Interviewer: The target is a 2'-5' RNA ligase family protein from Cyanophyceae: MNKLACYACPTGALADQIQDFLDASEKVLGPNAAHAGLPYCTLIDLFEETTSAVPLYAQSLDRAYKLNRRSRPDPVLTLEGFKQSPAHLELALTAPWLRQLMVSFTCTVKSPTRKAPLPLQDHLGIVLANGYPANQAAELLHRAQAMIRLDCPSHWELRLYQRSLDGRWLLHQSWDLGAGQPGPAAAA

The starting minibinder is: ALIEVDLPRDRRLWDRVKRPLASYPQYAYRDEGAPKLAVDAPNADAERVLRIARAHGFRPRVLLYD

Backbone model:
């Protein structure tokens, strides 16, 4: 019942602003599905594994990171802005090099205890709100735009997390990813 | 070497892409909805993988040499 996941995580001011948005929206509008998870960009969604297998994944990620590090662009990712549908709000991202790193990892990692292919995320984004009533949509977007500044450079890390059986998140290892910058739509 | 091949949208056709390259580790995934196949082969085999994929009508590209 232990689960592992990989995230791209903002640090510093952007991370604080996202957390402040989540806290404020929960206080004013009540919880939604975004409050149940980590406020990071999922790269590999939660998958079942044994605790004893964690060093294998950490080691394989480290190998993929080192193999890809020399070609890492600056910025490593682009913030594409806030995207909203009727019950979903996200900070959308693009990061071709990071996807290449994760594909390298997912293609080569092997574990005798894994039951299914690793769930590599199709789309990169940070979920800011999800499953909320339609009448909250405009306020959630307005608050995100007011509280989360996309016009400054940001710093990012790759992280391997475990979600233990008791629901706690355990950080196993992190790797520096470098800078994120706003794209044209986010700058508007 | 990490090589990417475009997969057909019809999942029933994926074995037509996967089978000629079955001797190498593979991972099928989506990138913004587009299905792709990653193939991990030694650098020395990269040209062989590209040639096989092209001969079967696929569009390969090398993402990374080791």
């Amino acid at each position: 019942m232990n689960k592992l996941a990989c995230y791209a995580c903002p640090t510093g001011a952007l991370a604080d602003q996202i957390q402040d948005f989540l806290d404020a929206s929960e206080k004013v509008l009540g919880p939604n599905a975004a409050h149940a998870g980590l406020p990071y960009c999922t790269l590999i969604d939660l998958f079942e594994e044994t605790t004893s297998a964690v060093p294998l994944y950490a080691q394989s990620l480290d190998r993929a990171y080192k193999l890809n590090r020399r070609s890492r662009p600056d910025p490593v990712l682009t913030l594409e802005g806030f995207k909203q549908s009727p019950a979903h709000l996200e900070l959308a991202l693009t990061a071709p090099w990071l996807r290449q790193l994760m594909v390298s990892f997912t293609c080569t990692v092997k574990s005798p205890t894994r039951k299914a292919p690793l769930p590599l995320q199709d789309h990169l984004g940070i979920v800011l709100a999800n499953g909320y009533p339609a009448n909250q949509a405009a306020e959630l977007l307005h608050r995100a735009q007011a509280m989360i500044r996309l016009d400054c450079p940001s710093h990012w890390e790759l992280r391997l997390y475990q979600r233990s059986l008791d629901g706690r998140w355990l950080l196993h290892q992190s790797w520096d990813l470098g800078a994120g910058q706003p794209g044209p739509a986010a700058a508007a | 070497a990490l090589i990417e091949v475009d997969l057909p949208r019809d999942r029933r056709l994926w074995d037509r892409v996967k089978r000629p390259l079955a001797s190498y580790p593979q991972y099928a995934y989506r990138d913004e909805g587009a299905p792709k196949l990653a193939v991990d082969a030694p650098n020395a085999d990269a040209e062989r993988v590209l040639r096989i994929a092209r001969a079967h009508g696929f569009r390969p590209r090398v993402l990374l040499y080791d």

Designer: All structures and binding changes discussed here are computational predictions, and none is confirmed by measurement.

Interviewer: What happens in the first trial, with Pro25→Gln and Arg30→Lys in the binder's second strand?

Designer: The pair ranks higher and becomes the running best. Gln25 grazes the target's Cys107, as proline did, and also Lys110. Lys30 keeps a positive side chain against the target's Asp122, while its backbone gains a hydrogen bond to Arg99. Glutamine may also suit a strand better than proline, but either replacement could be responsible.

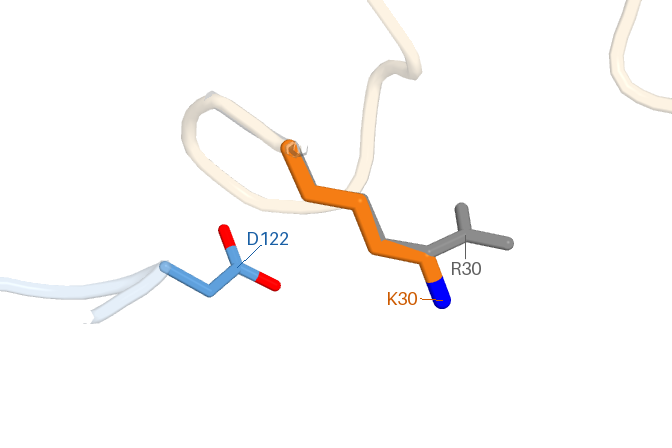
Arg30→Lys beside the target's Asp122, with the old side chain gray, the new one orange and target residues blue. Throughout, dashed lines are the polar contacts of just the one model drawn; only those that persist from model to model count as bonds in the text.

Interviewer: And Tyr29→Arg with Asp31→Ala, in the same strand?

Designer: That is predicted to impair binding severely, so it is dropped. Tyr29 lay against the target's Val103 and Leu120, and Asp31 formed a salt bridge with Arg99. The variant has no reliable placement, plausibly because it brings charge to a nonpolar patch while removing an ion pair.

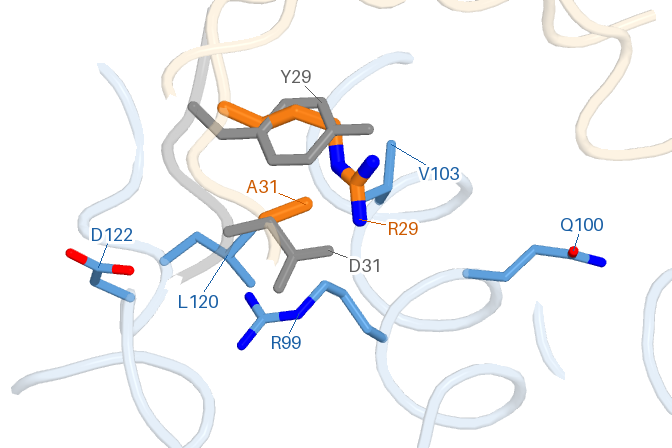
Tyr29→Arg and Asp31→Ala overlaid on the earlier pose, with the target's Arg99, Val103, Leu120 and Asp122.

Interviewer: What about Glu32→Asp, in the following loop?

Designer: It ranks lower than the running best. Glu32 packed against and hydrogen-bonded to the target's His123, and paired its backbone with that of Asp122. Aspartate retains only a hydrogen bond from its backbone to Asp122. The charge is unchanged, so the shorter reach is the likely cause.

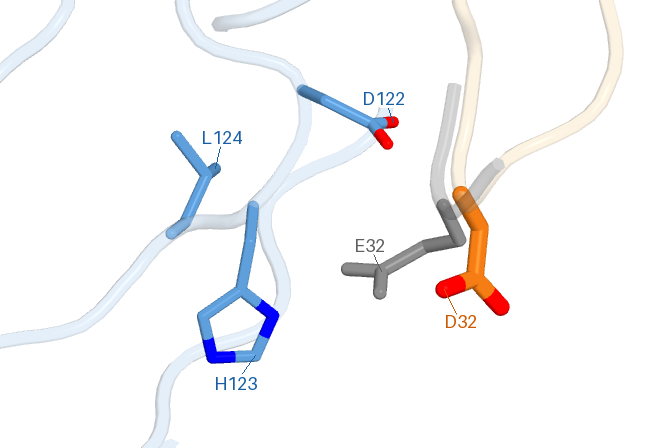
Glu32→Asp with the target's Asp122, His123 and Leu124.

Interviewer: How do Leu2→Met in the first strand and Leu64→Phe in the fourth fare?

Designer: They are computed to be highly unfavorable and are not kept. Leu2 rested on the target's helical Val103, Ser104 and Cys107, while Leu64 lightly brushed Leu67 and nearby residues. Both stay nonpolar, so shape may matter, but the variant's position is too uncertain to tell.

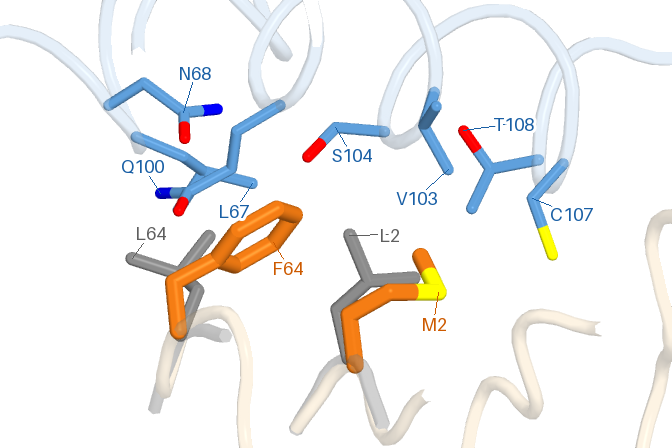
Leu2→Met and Leu64→Phe overlaid on the earlier pose, near the target's Leu67, Val103, Ser104 and Cys107.

Interviewer: Next, Tyr27→Phe in the second strand and Asp40→Tyr in the third?

Designer: These are predicted to stabilize the complex, and both join the running best. Phe27 gives up tyrosine's hydrogen bond to the backbone of the target's Leu118 and packs against that residue instead, still touching Thr106, Cys107 and Leu120. Tyr40 offers the target's Thr108 a ring in place of a charge.

Elsewhere, Gln25 gains a hydrogen bond to Thr108's backbone and Leu64 settles against Gln100, while Leu2 loses Cys107 and Leu63 loses its backbone bond to Gln100. Better nonpolar coverage may explain the gain, though neither replacement is tested alone.

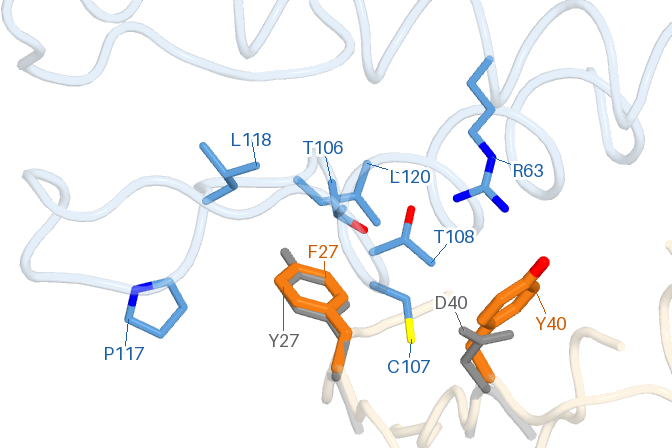
Tyr27→Phe and Asp40→Tyr with the target's Thr106, Cys107, Thr108, Leu118 and Leu120.

Interviewer: What comes of Tyr29→Trp with Glu32→Tyr?

Designer: The variant ranks far lower and is set aside. Trp29 still covers the target's Val103 and Leu120. Tyr32 hydrogen-bonds to the backbones of Leu93 and Leu124, but lacks glutamate's bond to His123. Despite some gains elsewhere, Gln25 loses its bond to Thr108, Asp31 its packing on Arg99, and Leu64 its contact with Leu67. The larger rings may shift the whole binder.

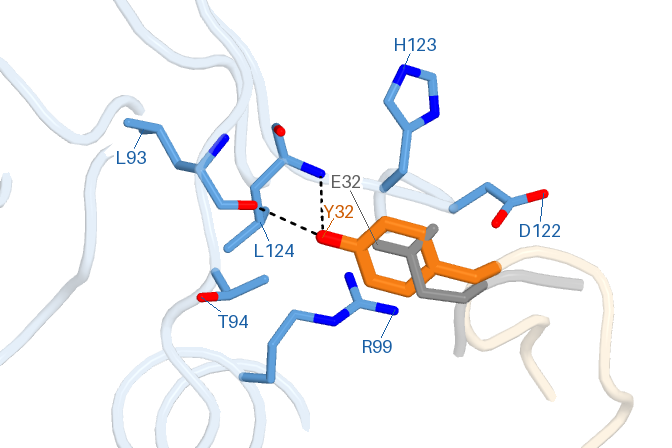
Glu32→Tyr with the target's Leu93, Asp122, His123 and Leu124.

Interviewer: And Leu63→Thr, in the fourth strand?

Designer: It is predicted to destabilize the complex greatly, so leucine stays. Leu63 leaned on the target's helical Gln100, and with threonine no dependable binding arrangement emerges. A shorter, more polar side chain may fail to fill that space.

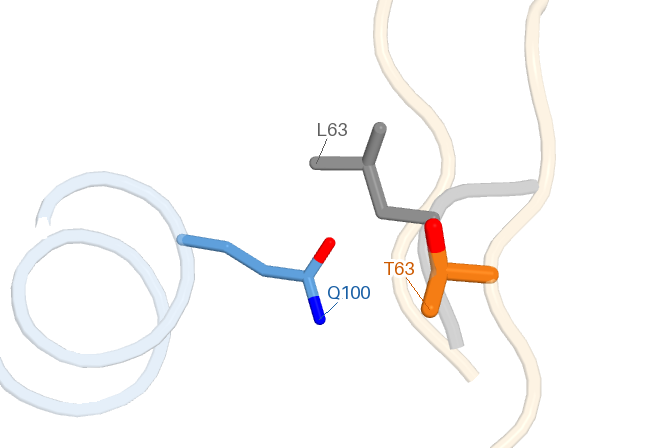
Leu63→Thr overlaid on the earlier pose, beside the target's Gln100.

Interviewer: How about Ala38→Asp in the third strand, with Leu64→Ser?

Designer: The pair is computed to be very unfavorable and is discarded. Ala38 sat against the target's Cys107, and Leu64 against Leu67 and Gln100. The variant cannot be placed with confidence. Burying a charge or losing leucine's nonpolar surface could each be costly.

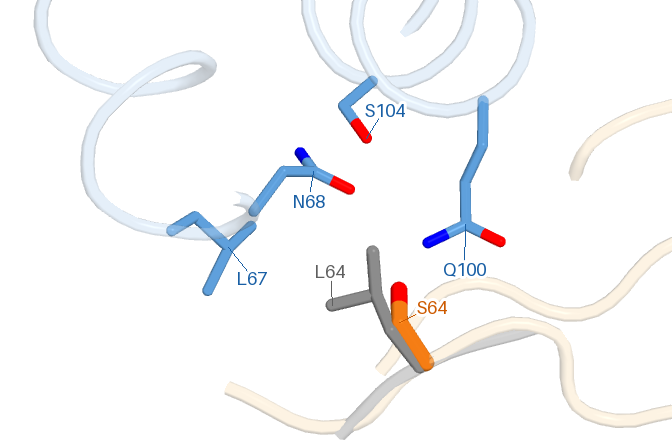
Leu64→Ser overlaid on the earlier pose, with the target's Leu67, Asn68, Gln100 and Ser104.

Interviewer: What do Lys30→Asn and the loop replacement Gly33→Ala do?

Designer: They rank far below the running best. Both original residues met the target's Asp122, Lys30 by packing and Gly33 through a backbone hydrogen bond. The new arrangement is uncertain. Asparagine removes a complementary charge, and alanine may restrict a loop shape that glycine allows.

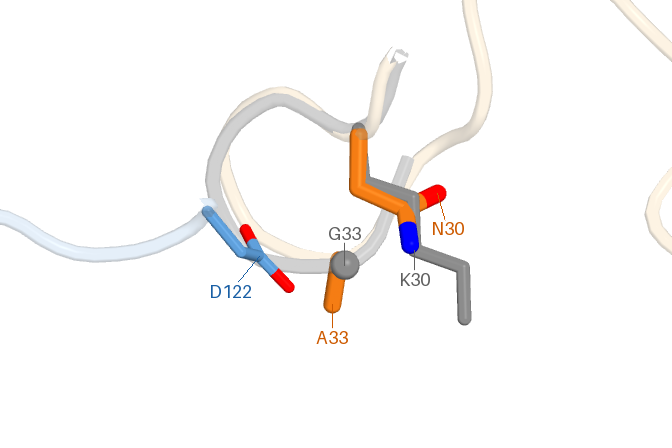
Lys30→Asn and Gly33→Ala overlaid on the earlier pose, near the target's Asp122.

Interviewer: And Leu2→Tyr together with Leu63→Asp?

Designer: Binding is predicted to be badly impaired, and both leucines remain. They covered the target's Val103, Ser104 and Gln100, and without them no convincing complex appears. Tyrosine may crowd that helix, while aspartate is short and charged.

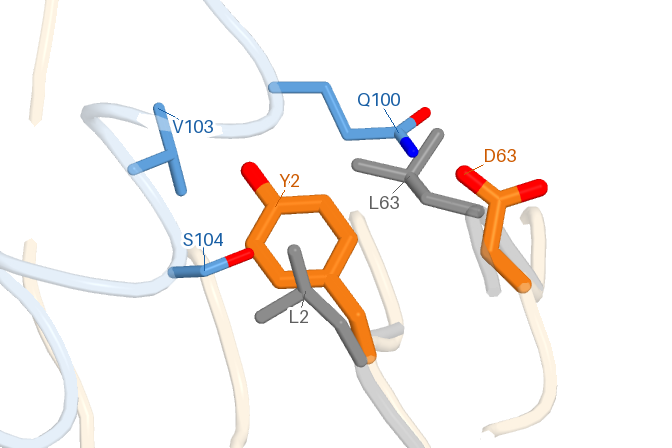
Leu2→Tyr and Leu63→Asp overlaid on the earlier pose, with the target's Gln100, Val103 and Ser104.

Interviewer: What about Leu63→Tyr alone?

Designer: It ranks much lower and is dropped. Leucine's contact with the target's Gln100 again gives way to an undefined placement. Since smaller and larger side chains both fare poorly, the position seems to need leucine's shape or nonpolar character, perhaps partly for the binder's own fold.

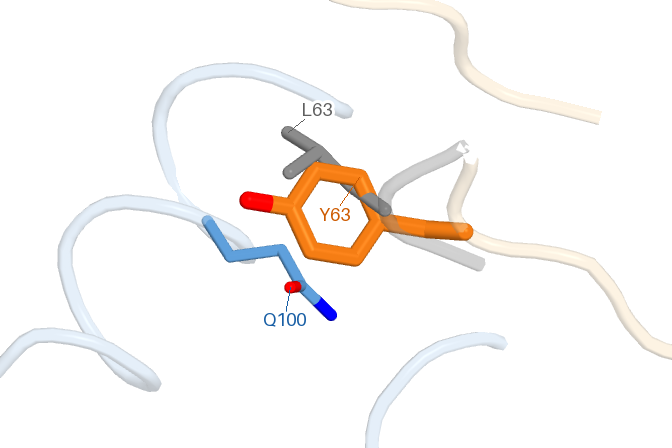
Leu63→Tyr overlaid on the earlier pose, beside the target's Gln100.

Interviewer: How does Lys30→Glu compare?

Designer: It is computed to be unfavorable, so lysine stays. Glu30's backbone bonds to the target's Arg99, but its side chain puts negative charge near Asp122, where lysine packed. Asp31 also ends up near that acid and stops packing on Arg99. Glu32 loses its backbone pairing with Asp122 and its bond to His123. Repulsion probably contributes.

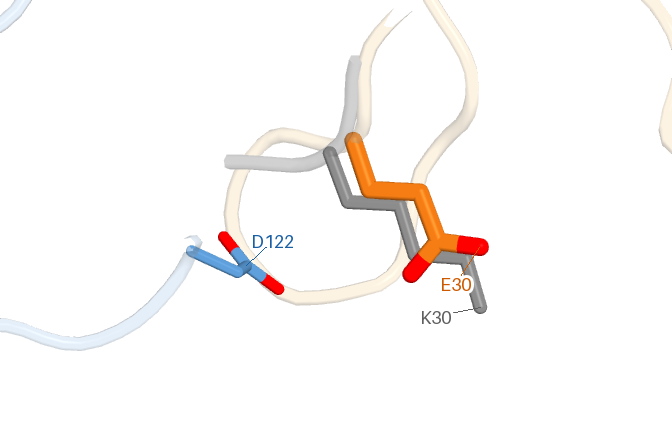
Lys30→Glu beside the target's Asp122.

Interviewer: And Pro60→Ala, in the fourth strand?

Designer: This is predicted to improve binding and enters the running best. Neither residue touches the target consistently, so contacts do not explain it. Alanine restores a backbone hydrogen-bond donor, which might help the binder's sheet.

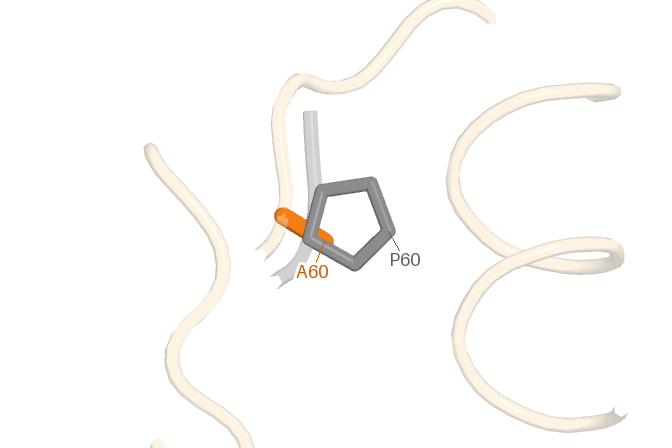
Pro60→Ala, with no target residue close enough to be drawn.

Interviewer: What does Lys30→Gln give?

Designer: It ranks lower and is not kept. Gln30 still packs on the target's Asp122, yet Asp31 and Glu32 lose the same contacts as with Glu30. Glutamine is neutral, which suggests that avoiding repulsion is not enough and that positive charge helps hold this region in place.

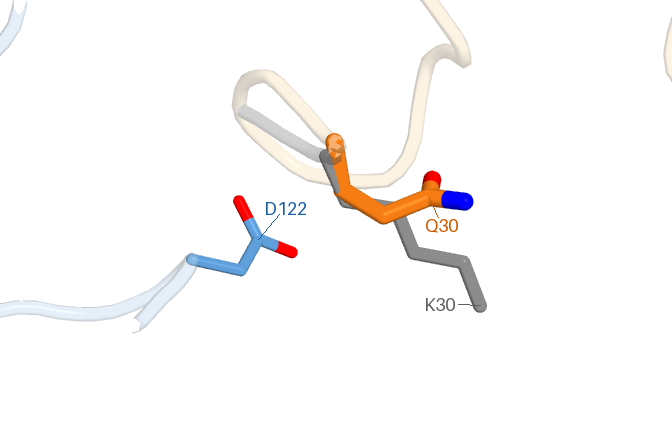
Lys30→Gln beside the target's Asp122.

Interviewer: And Leu63→Thr, now with Ala60 present?

Designer: Once more it is predicted to destabilize the complex severely. Leucine's packing against the target's Gln100 is replaced by no reliable arrangement, so Ala60 does not appear to make threonine tolerable.

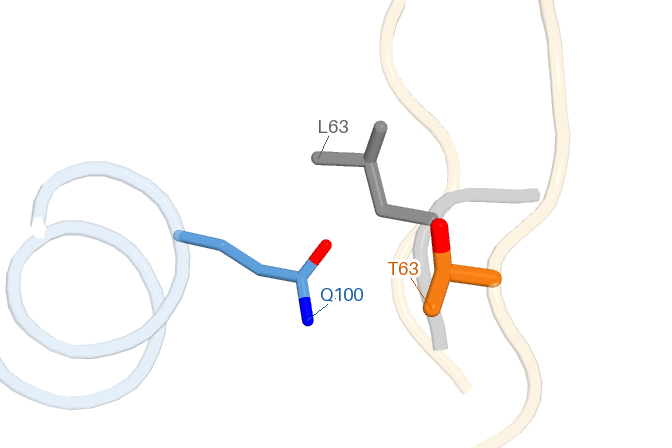
Leu63→Thr overlaid on the earlier pose, next to the target's Gln100.

Interviewer: Which design is best overall?

Designer: The one carrying Pro25→Gln, Tyr27→Phe, Arg30→Lys, Asp40→Tyr and Pro60→Ala. It ranks far above the start, and its interface is predicted with confidence.

Its sequence is: ALIEVDLPRDRRLWDRVKRPLASYQQFAYKDEGAPKLAVYAPNADAERVLRIARAHGFRARVLLYD

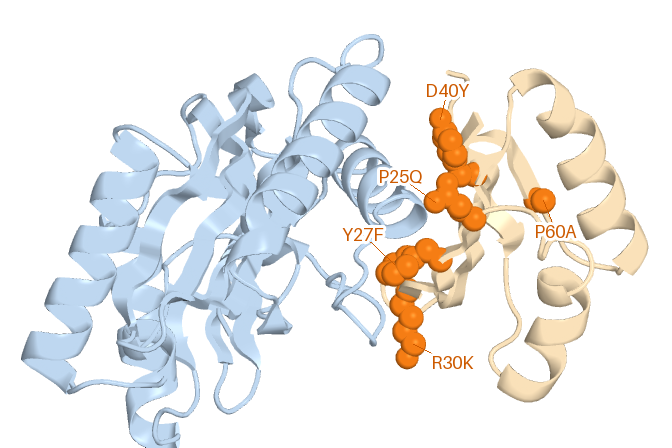
The final complex, with the target pale blue, the binder pale orange and side chains that differ from the start as orange spheres.

Interviewer: What does this target want from a binder?

Designer: The predictions favor close nonpolar packing along the target's helix from Gln100 to Thr108 and over Leu118 and Leu120. The binder supplies it with aromatic rings at 27, 29 and 40, a small Ala38, and leucines at 2, 63 and 64, the last reaching the target's Leu67. Of these, only Leu63 is tested alone.

Alongside, they favor precise polar partners: a positive residue at 30 for the target's Asp122, Asp31 for Arg99, Glu32 to reach His123, Gly33 in the loop, and Gln25 for Thr108's backbone. They also prefer alanine to proline at 60, away from the interface. They disfavor removing the positive charge at 30, shortening Glu32 or replacing Leu63 and, on the weaker evidence of paired replacements, adding charge or bulk where the packing already fits.